Target, an XRE family transcriptional regulator from Streptomyces: MERLLAAMESPVDGGLHTVDHQERVRIGARRELAGRTSLHVVRAHRDGVDRYLAIHRGDPGCDPSRIAVRAGENCRTGRVRWDGEAGVLVAELLFDTRLRAGETYLFGYGFEDGTGGASGEYVRGFTFGGGQYVLQVGFDEAALPVRCRRFEQVSAGAARAARRDLTLTGRHRTVHVVEEGVRPGLIGIDWDWD

Starting minibinder: GFEELEELFEELEEKLEEYVEEGNDNIEEFFEKNEDLIEKIFEEFEEGELDFDERVEGIKYLILFIRKIAREFGISINSLLAAFF

A model of the two together, with the target as the first chain:
Amino acid sequence: MERLLAAMESPVDGGLHTVDHQERVRIGARRELAGRTSLHVVRAHRDGVDRYLAIHRGDPGCDPSRIAVRAGENCRTGRVRWDGEAGVLVAELLFDTRLRAGETYLFGYGFEDGTGGASGEYVRGFTFGGGQYVLQVGFDEAALPVRCRRFEQVSAGAARAARRDLTLTGRHRTVHVVEEGVRPGLIGIDWDWD
Amino acid sequence: GFEELEELFEELEEKLEEYVEEGNDNIEEFFEKNEDLIEKIFEEFEEGELDFDERVEGIKYLILFIRKIAREFGISINSLLAAFF
Repeated sequence: MERLLAAMESPVDGGLHTVDHQERVRIGARRELAGRTSLHVVRAHRDGVDRYLAIHRGDPGCDPSRIAVRAGENCRTGRVRWDGEAGVLVAELLFDTRLRAGETYLFGYGFEDGTGGASGEYVRGFTFGGGQYVLQVGFDEAALPVRCRRFEQVSAGAARAARRDLTLTGRHRTVHVVEEGVRPGLIGIDWDWD
Repeated sequence: GFEELEELFEELEEKLEEYVEEGNDNIEEFFEKNEDLIEKIFEEFEEGELDFDERVEGIKYLILFIRKIAREFGISINSLLAAFF
């Protein structure tokens, strides 16, 4: 199972896998996912990789002019496409160099989203283990949750497990998780509004 | 390639069977009913082609398929999307 999955690569990985990913999610005053930023360290597993496809899901039929991608460290925005039927924005993040197999690359990016409805969770998947993941969720002062929890799932269809309450900081209104050796599966934070 | 993507979808089918195994034997029929959509996904992600427009079409069809899975089997759309993206 694990060997087969590792050999197939995600259809959207483009010859890269994550070594380190730090994510910051911002929840807005209307309880919406208003933005997210990433600092990403990847390793190429083939020669010639020079870009990353960043994907942001909006709702079908929403106004795409209210969604923006921004390149951060060590990359620039290439082509950007919105598909209204799927409700998805796809953006190329072009690296400043072409990678060789085994080479690592650090780059940053973010999304701003003015279209979202209320959200109660953020979840990230991992095909390979061994890397580090840091997730921070910050809340607008007008939209404080009553409880935040870390969770994991062994697969998308599995029950959420390993739940642990997270304490919202008072001044900056954040919760976070740090996974120093992620395992294949899903890790996330969920929160209750009432 | 094509064989690699087919194996990915076979494993997705097996994972769904693990999740919904009690009282739900419609997974195989669901995949058969959506064969055309799955074929479009394979065509857009075919090995050896790195065309941005084809990648976007593949991602579109994959998301549409993921939404059908979420509706059919009552699986969290966020968890499914996280598993693929």

All structures and binding outcomes described here came from computation rather than experiment.

## Step 1: E35R

The mutation E35R, in binder helix 2, raised predicted affinity. Glu35 had no stable partner, whereas Arg35 lay against target Leu4, probably through its long aliphatic stem. The binder shifted, bringing its Ile27 and Glu28 onto target Met1 and giving up the salt bridge from its Lys60 to target Asp83. Better engagement of the target's N-terminus may explain the gain. This design became the template, the basis for further mutation and comparison.

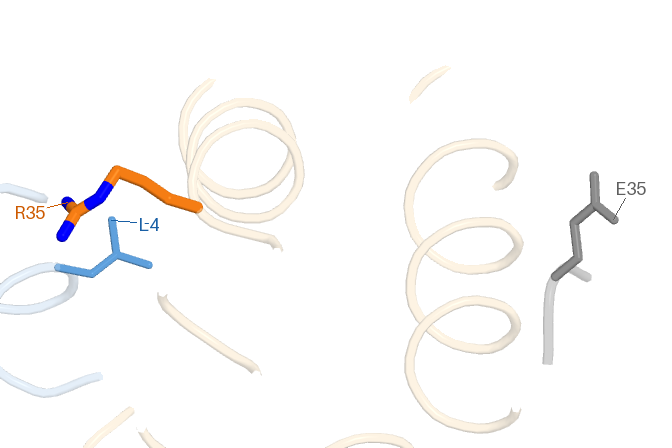
E35R near target Leu4, with the old binder laid onto the new pose (old side chain gray, new one orange, target residues blue). In every panel, a dashed line is a polar contact in that particular model; only those that persist from model to model count as bonds in the text.

## Step 2: F42H

F42H ranked far worse than the template. In binder helix 2, Phe42 had covered target Leu5, Met8 and Pro11. His42 held no lasting contact, the pose moved, and binder Ile27 and Glu28 left target Met1. The smaller, more polar ring apparently suited this hydrophobic patch poorly.

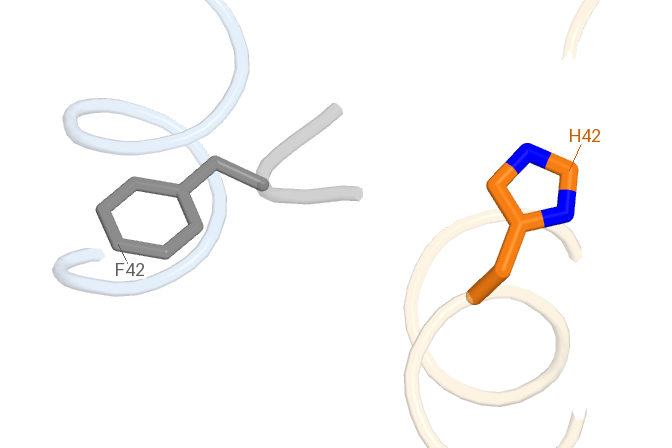
F42H, with the old binder laid onto the new pose and no target residue near enough to draw.

## Step 3: E39Q

E39Q was predicted to be tolerated, but brought no gain and was not kept. Both glutamate and glutamine at this helix 2 position rested against target Met8, suggesting that the contact did not need a negative charge.

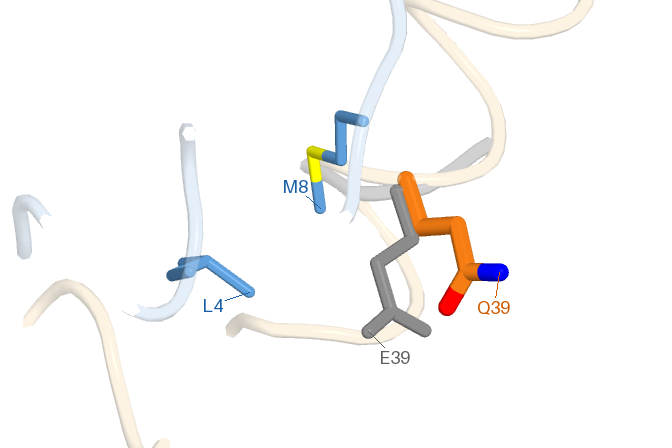
E39Q beside target Leu4 and Met8.

## Step 4: E46K

With E46K, predicted affinity stayed about level, and the template was retained. Glu46, in binder helix 2, had formed a salt bridge with target Arg46 while lying near the like-charged target Glu9. Lys46 instead leaned on Glu9, so relief of a repulsion may have offset loss of an attraction.

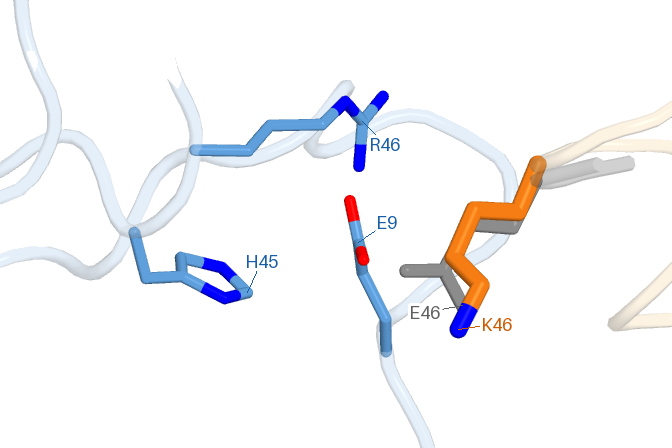
E46K with target Glu9, His45 and Arg46.

## Step 5: L62E

L62E was predicted to diminish binding. Leu62, in binder helix 3, had touched target Pro11, but Glu62 found no steady partner. Binder Glu39 and Phe42 also lost target Met8 and Leu5, respectively. A carboxylate was probably costly to place beside this nonpolar surface.

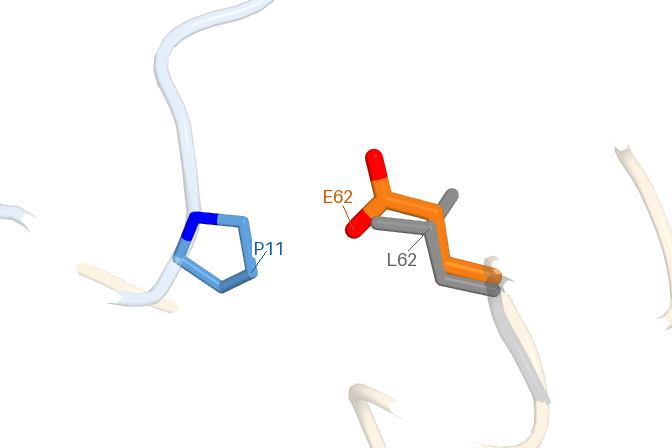
L62E next to target Pro11.

## Step 6: R55L

The R55L design ranked about the same as the template and was set aside. Leu55, in binder helix 3, preserved packing against target Leu53 but could not replace arginine's hydrogen bond to the backbone of target Pro11. That bond appeared dispensable here.

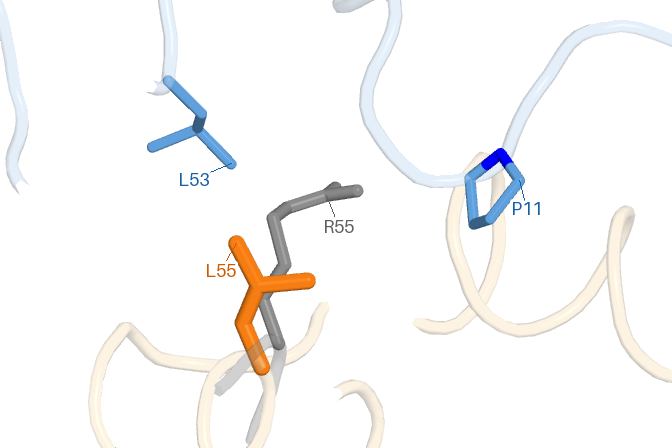
R55L with target Pro11 and Leu53.

## Step 7: L64F

Predicted affinity fell with L64F. Both side chains at this helix 3 position met target Glu85 and Ala86, and binder Lys60 and Arg67 even added contacts with that loop. The contacts did not explain the decline.

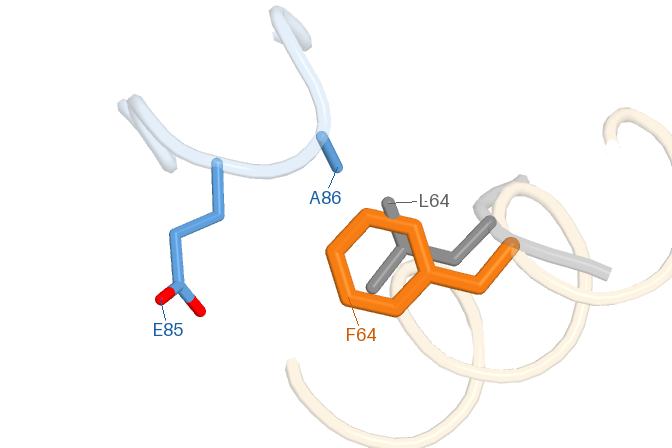
L64F beside target Glu85 and Ala86.

## Step 8: V56P

V56P was predicted to be severely damaging. Binder Val56 had sat against target Arg81 and Val90, and the mutant could not be placed reliably on the target. Proline lacks the amide hydrogen needed for helical hydrogen bonding, so it may have distorted helix 3.

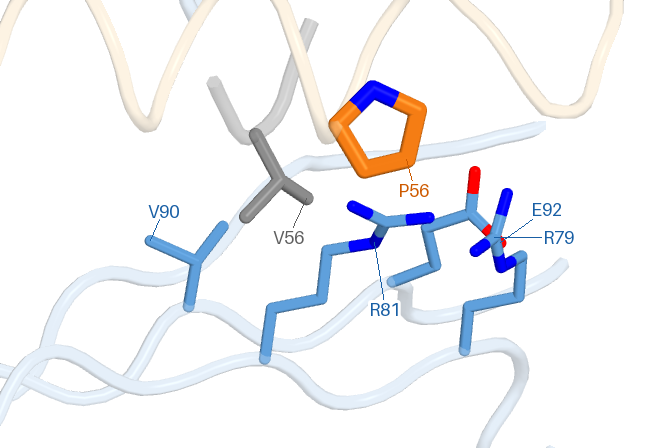
V56P with target Arg79, Arg81, Val90 and Glu92.

## Step 9: E28D

E28D made little difference to predicted binding and was not adopted. The shorter Asp28, in binder helix 2, still hydrogen-bonded to the backbone of target Met1 but no longer packed against that residue, implying that this packing contributed little.

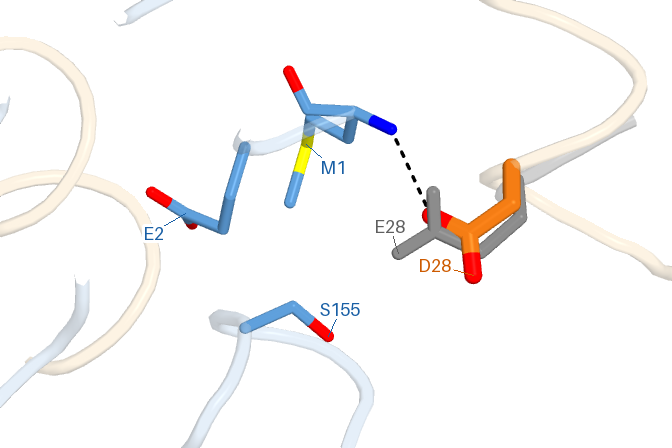
E28D with target Met1, Glu2 and Ser155.

## Step 10: L62Y+S79I

The L62Y+S79I design was predicted to bind worse. Binder Tyr62 contacted target Met8 instead of Pro11. In helix 4, Ile79 kept target Ala156 and added Val123, but forfeited serine's hydrogen bond to target Gln153. Losing Pro11 echoed L62E, although either mutation could have been responsible.

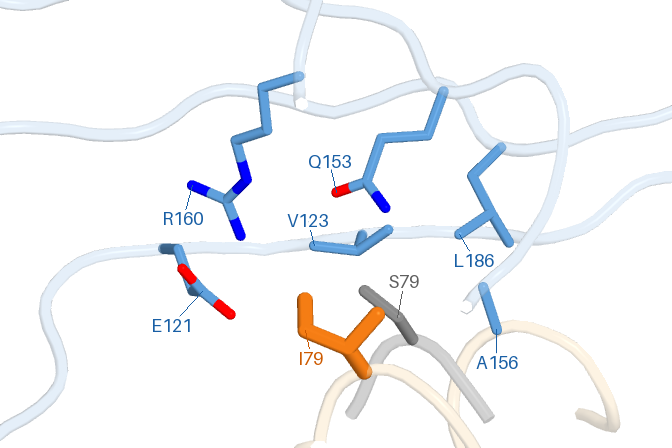
S79I among target Glu121, Val123, Gln153, Ala156, Arg160 and Leu186.

## Step 11: F42G+N78D

Predicted affinity dropped sharply with F42G+N78D. Binder Gly42 had no side chain to cover target Leu5, Met8 and Pro11, and the pose changed. In helix 4, Asp78 lost asparagine's hydrogen bond to target Glu121, which its charge might also have repelled. The effects were not separated, though F42H had already shown the sensitivity of position 42.

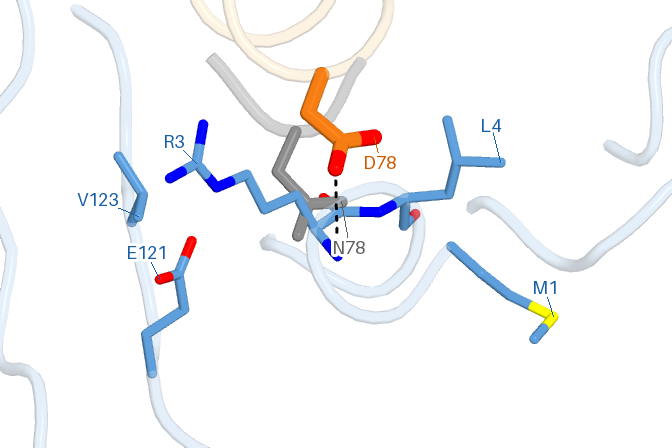
N78D with target Met1, Arg3, Leu4, Glu121 and Val123.

## Step 12: L81M+A83V

L81M+A83V, both in binder helix 4, was predicted to boost binding. Met81 lay against target Arg57, as leucine had. Ala83 had only grazed target Glu2, Leu5, Ala156 and Leu186, whereas Val83 packed against Glu2, Ala156 and Leu186. Binder Ser76 also gained a hydrogen bond to target Glu121. Valine plausibly filled spare room, but neither mutation was tested alone. Both joined E35R in the template.

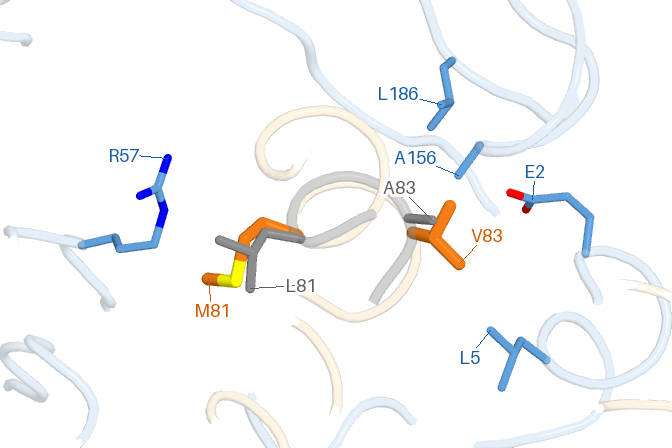
L81M+A83V with target Glu2, Leu5, Arg57, Ala156 and Leu186.

## Step 13: F42Y+F52L

F42Y+F52L ranked far below the new template. Binder Tyr42 lost the patch formed by target Leu5, Met8 and Pro11, perhaps because its hydroxyl was hard to bury, and the binder moved. In helix 3, Leu52 retained target Leu53, Arg79, Arg81 and Glu92 but no longer reached Val90. Each change may have contributed.

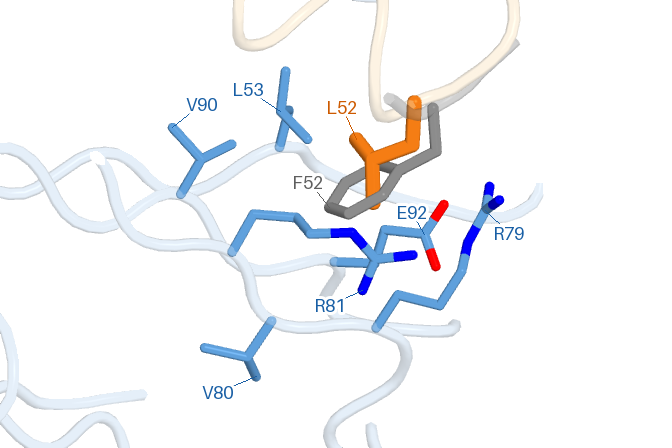
F52L facing target Leu53, Arg79, Val80, Arg81, Val90 and Glu92.

## Step 14: F85Y

F85Y was predicted to weaken binding greatly. The binder's C-terminal Phe85 had nestled against target Pro11, Val12 and Ile55. Tyr85 instead met target Arg57 and Tyr122, hydrogen-bonding to Arg57 and, through backbone, to target Arg124. The pose shifted, and binder Arg35 and Glu39 lost target Leu4. The hydroxyl probably favored more polar surroundings at the expense of hydrophobic packing.

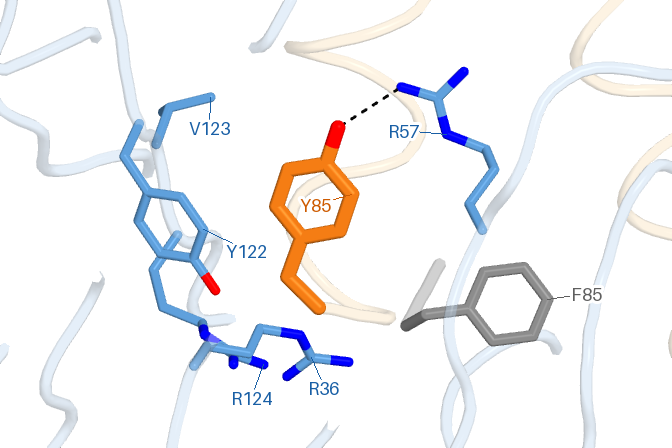
F85Y near target Arg36, Arg57, Tyr122, Val123 and Arg124, with the old binder laid onto the new pose.

## Step 15: E46A

E46A left the ranking essentially unchanged and was not carried forward. Binder Ala46 removed the like-charge pairing with target Glu9 but scarcely reached that residue. Together with E46K, this suggested a permissive position.

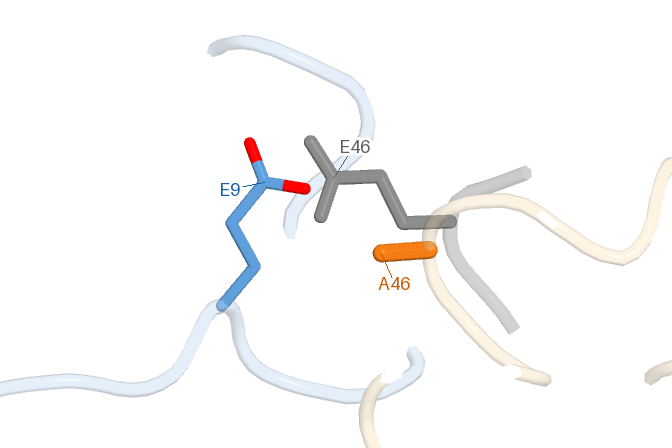
E46A beside target Glu9.

## Step 16: R35M+F52M

The R35M+F52M design was predicted to bind much worse. Binder Met35 still touched target Leu4, and Met52 kept all of phenylalanine's partners. Elsewhere, binder Glu39 and Glu46 lost packing with target Leu4 and Glu9, and binder Arg55 lost its hydrogen bond to target Pro11. These changes did not readily explain so large a fall, and neither mutation was isolated.

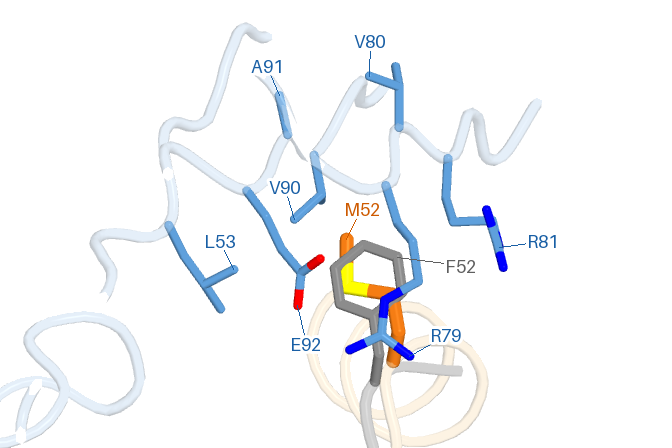
F52M with target Leu53, Arg79, Arg81, Val90, Glu92 and their neighbors.

## Final design and target preferences

The best design, E35R+L81M+A83V, ranked far better than the start and had a confidently predicted interface.

Final sequence: GFEELEELFEELEEKLEEYVEEGNDNIEEFFEKNRDLIEKIFEEFEEGELDFDERVEGIKYLILFIRKIAREFGISINSLMAVFF

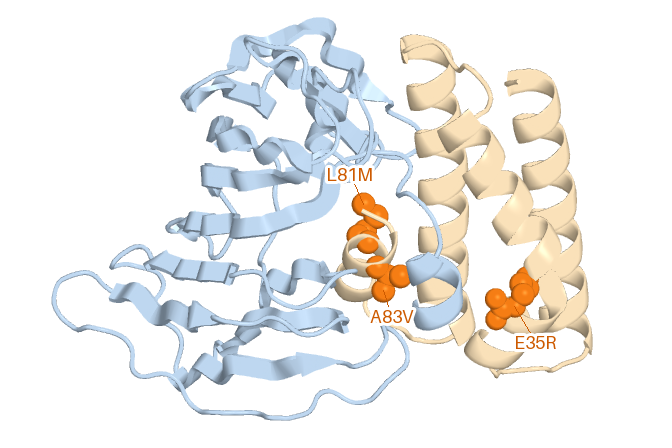
The final complex, with the target pale blue, the binder pale orange and the side chains changed by E35R+L81M+A83V as orange spheres.

The predictions most clearly favored nonpolar aromatic rings at binder positions 42 and 85: Phe42 over target Leu5, Met8 and Pro11, and Phe85 against target Pro11, Val12 and Ile55. They also favored Arg35 over glutamate beside target Leu4, and the binder pair Met81 and Val83 against target Arg57 and the surface around Ala156. In helix 3, they supported keeping Val56 on the target's strands and leucines at 62 and 64. Support for binder Phe52 and the hydrogen-bonding Asn78 and Ser79 was less direct, since these were changed only alongside other mutations.

Binder positions 28, 39, 46 and 55 tolerated the substitutions tried. The predictions argued against polar groups at 42, 62 or 85, a bulkier ring at 64, and proline at 56 within helix 3.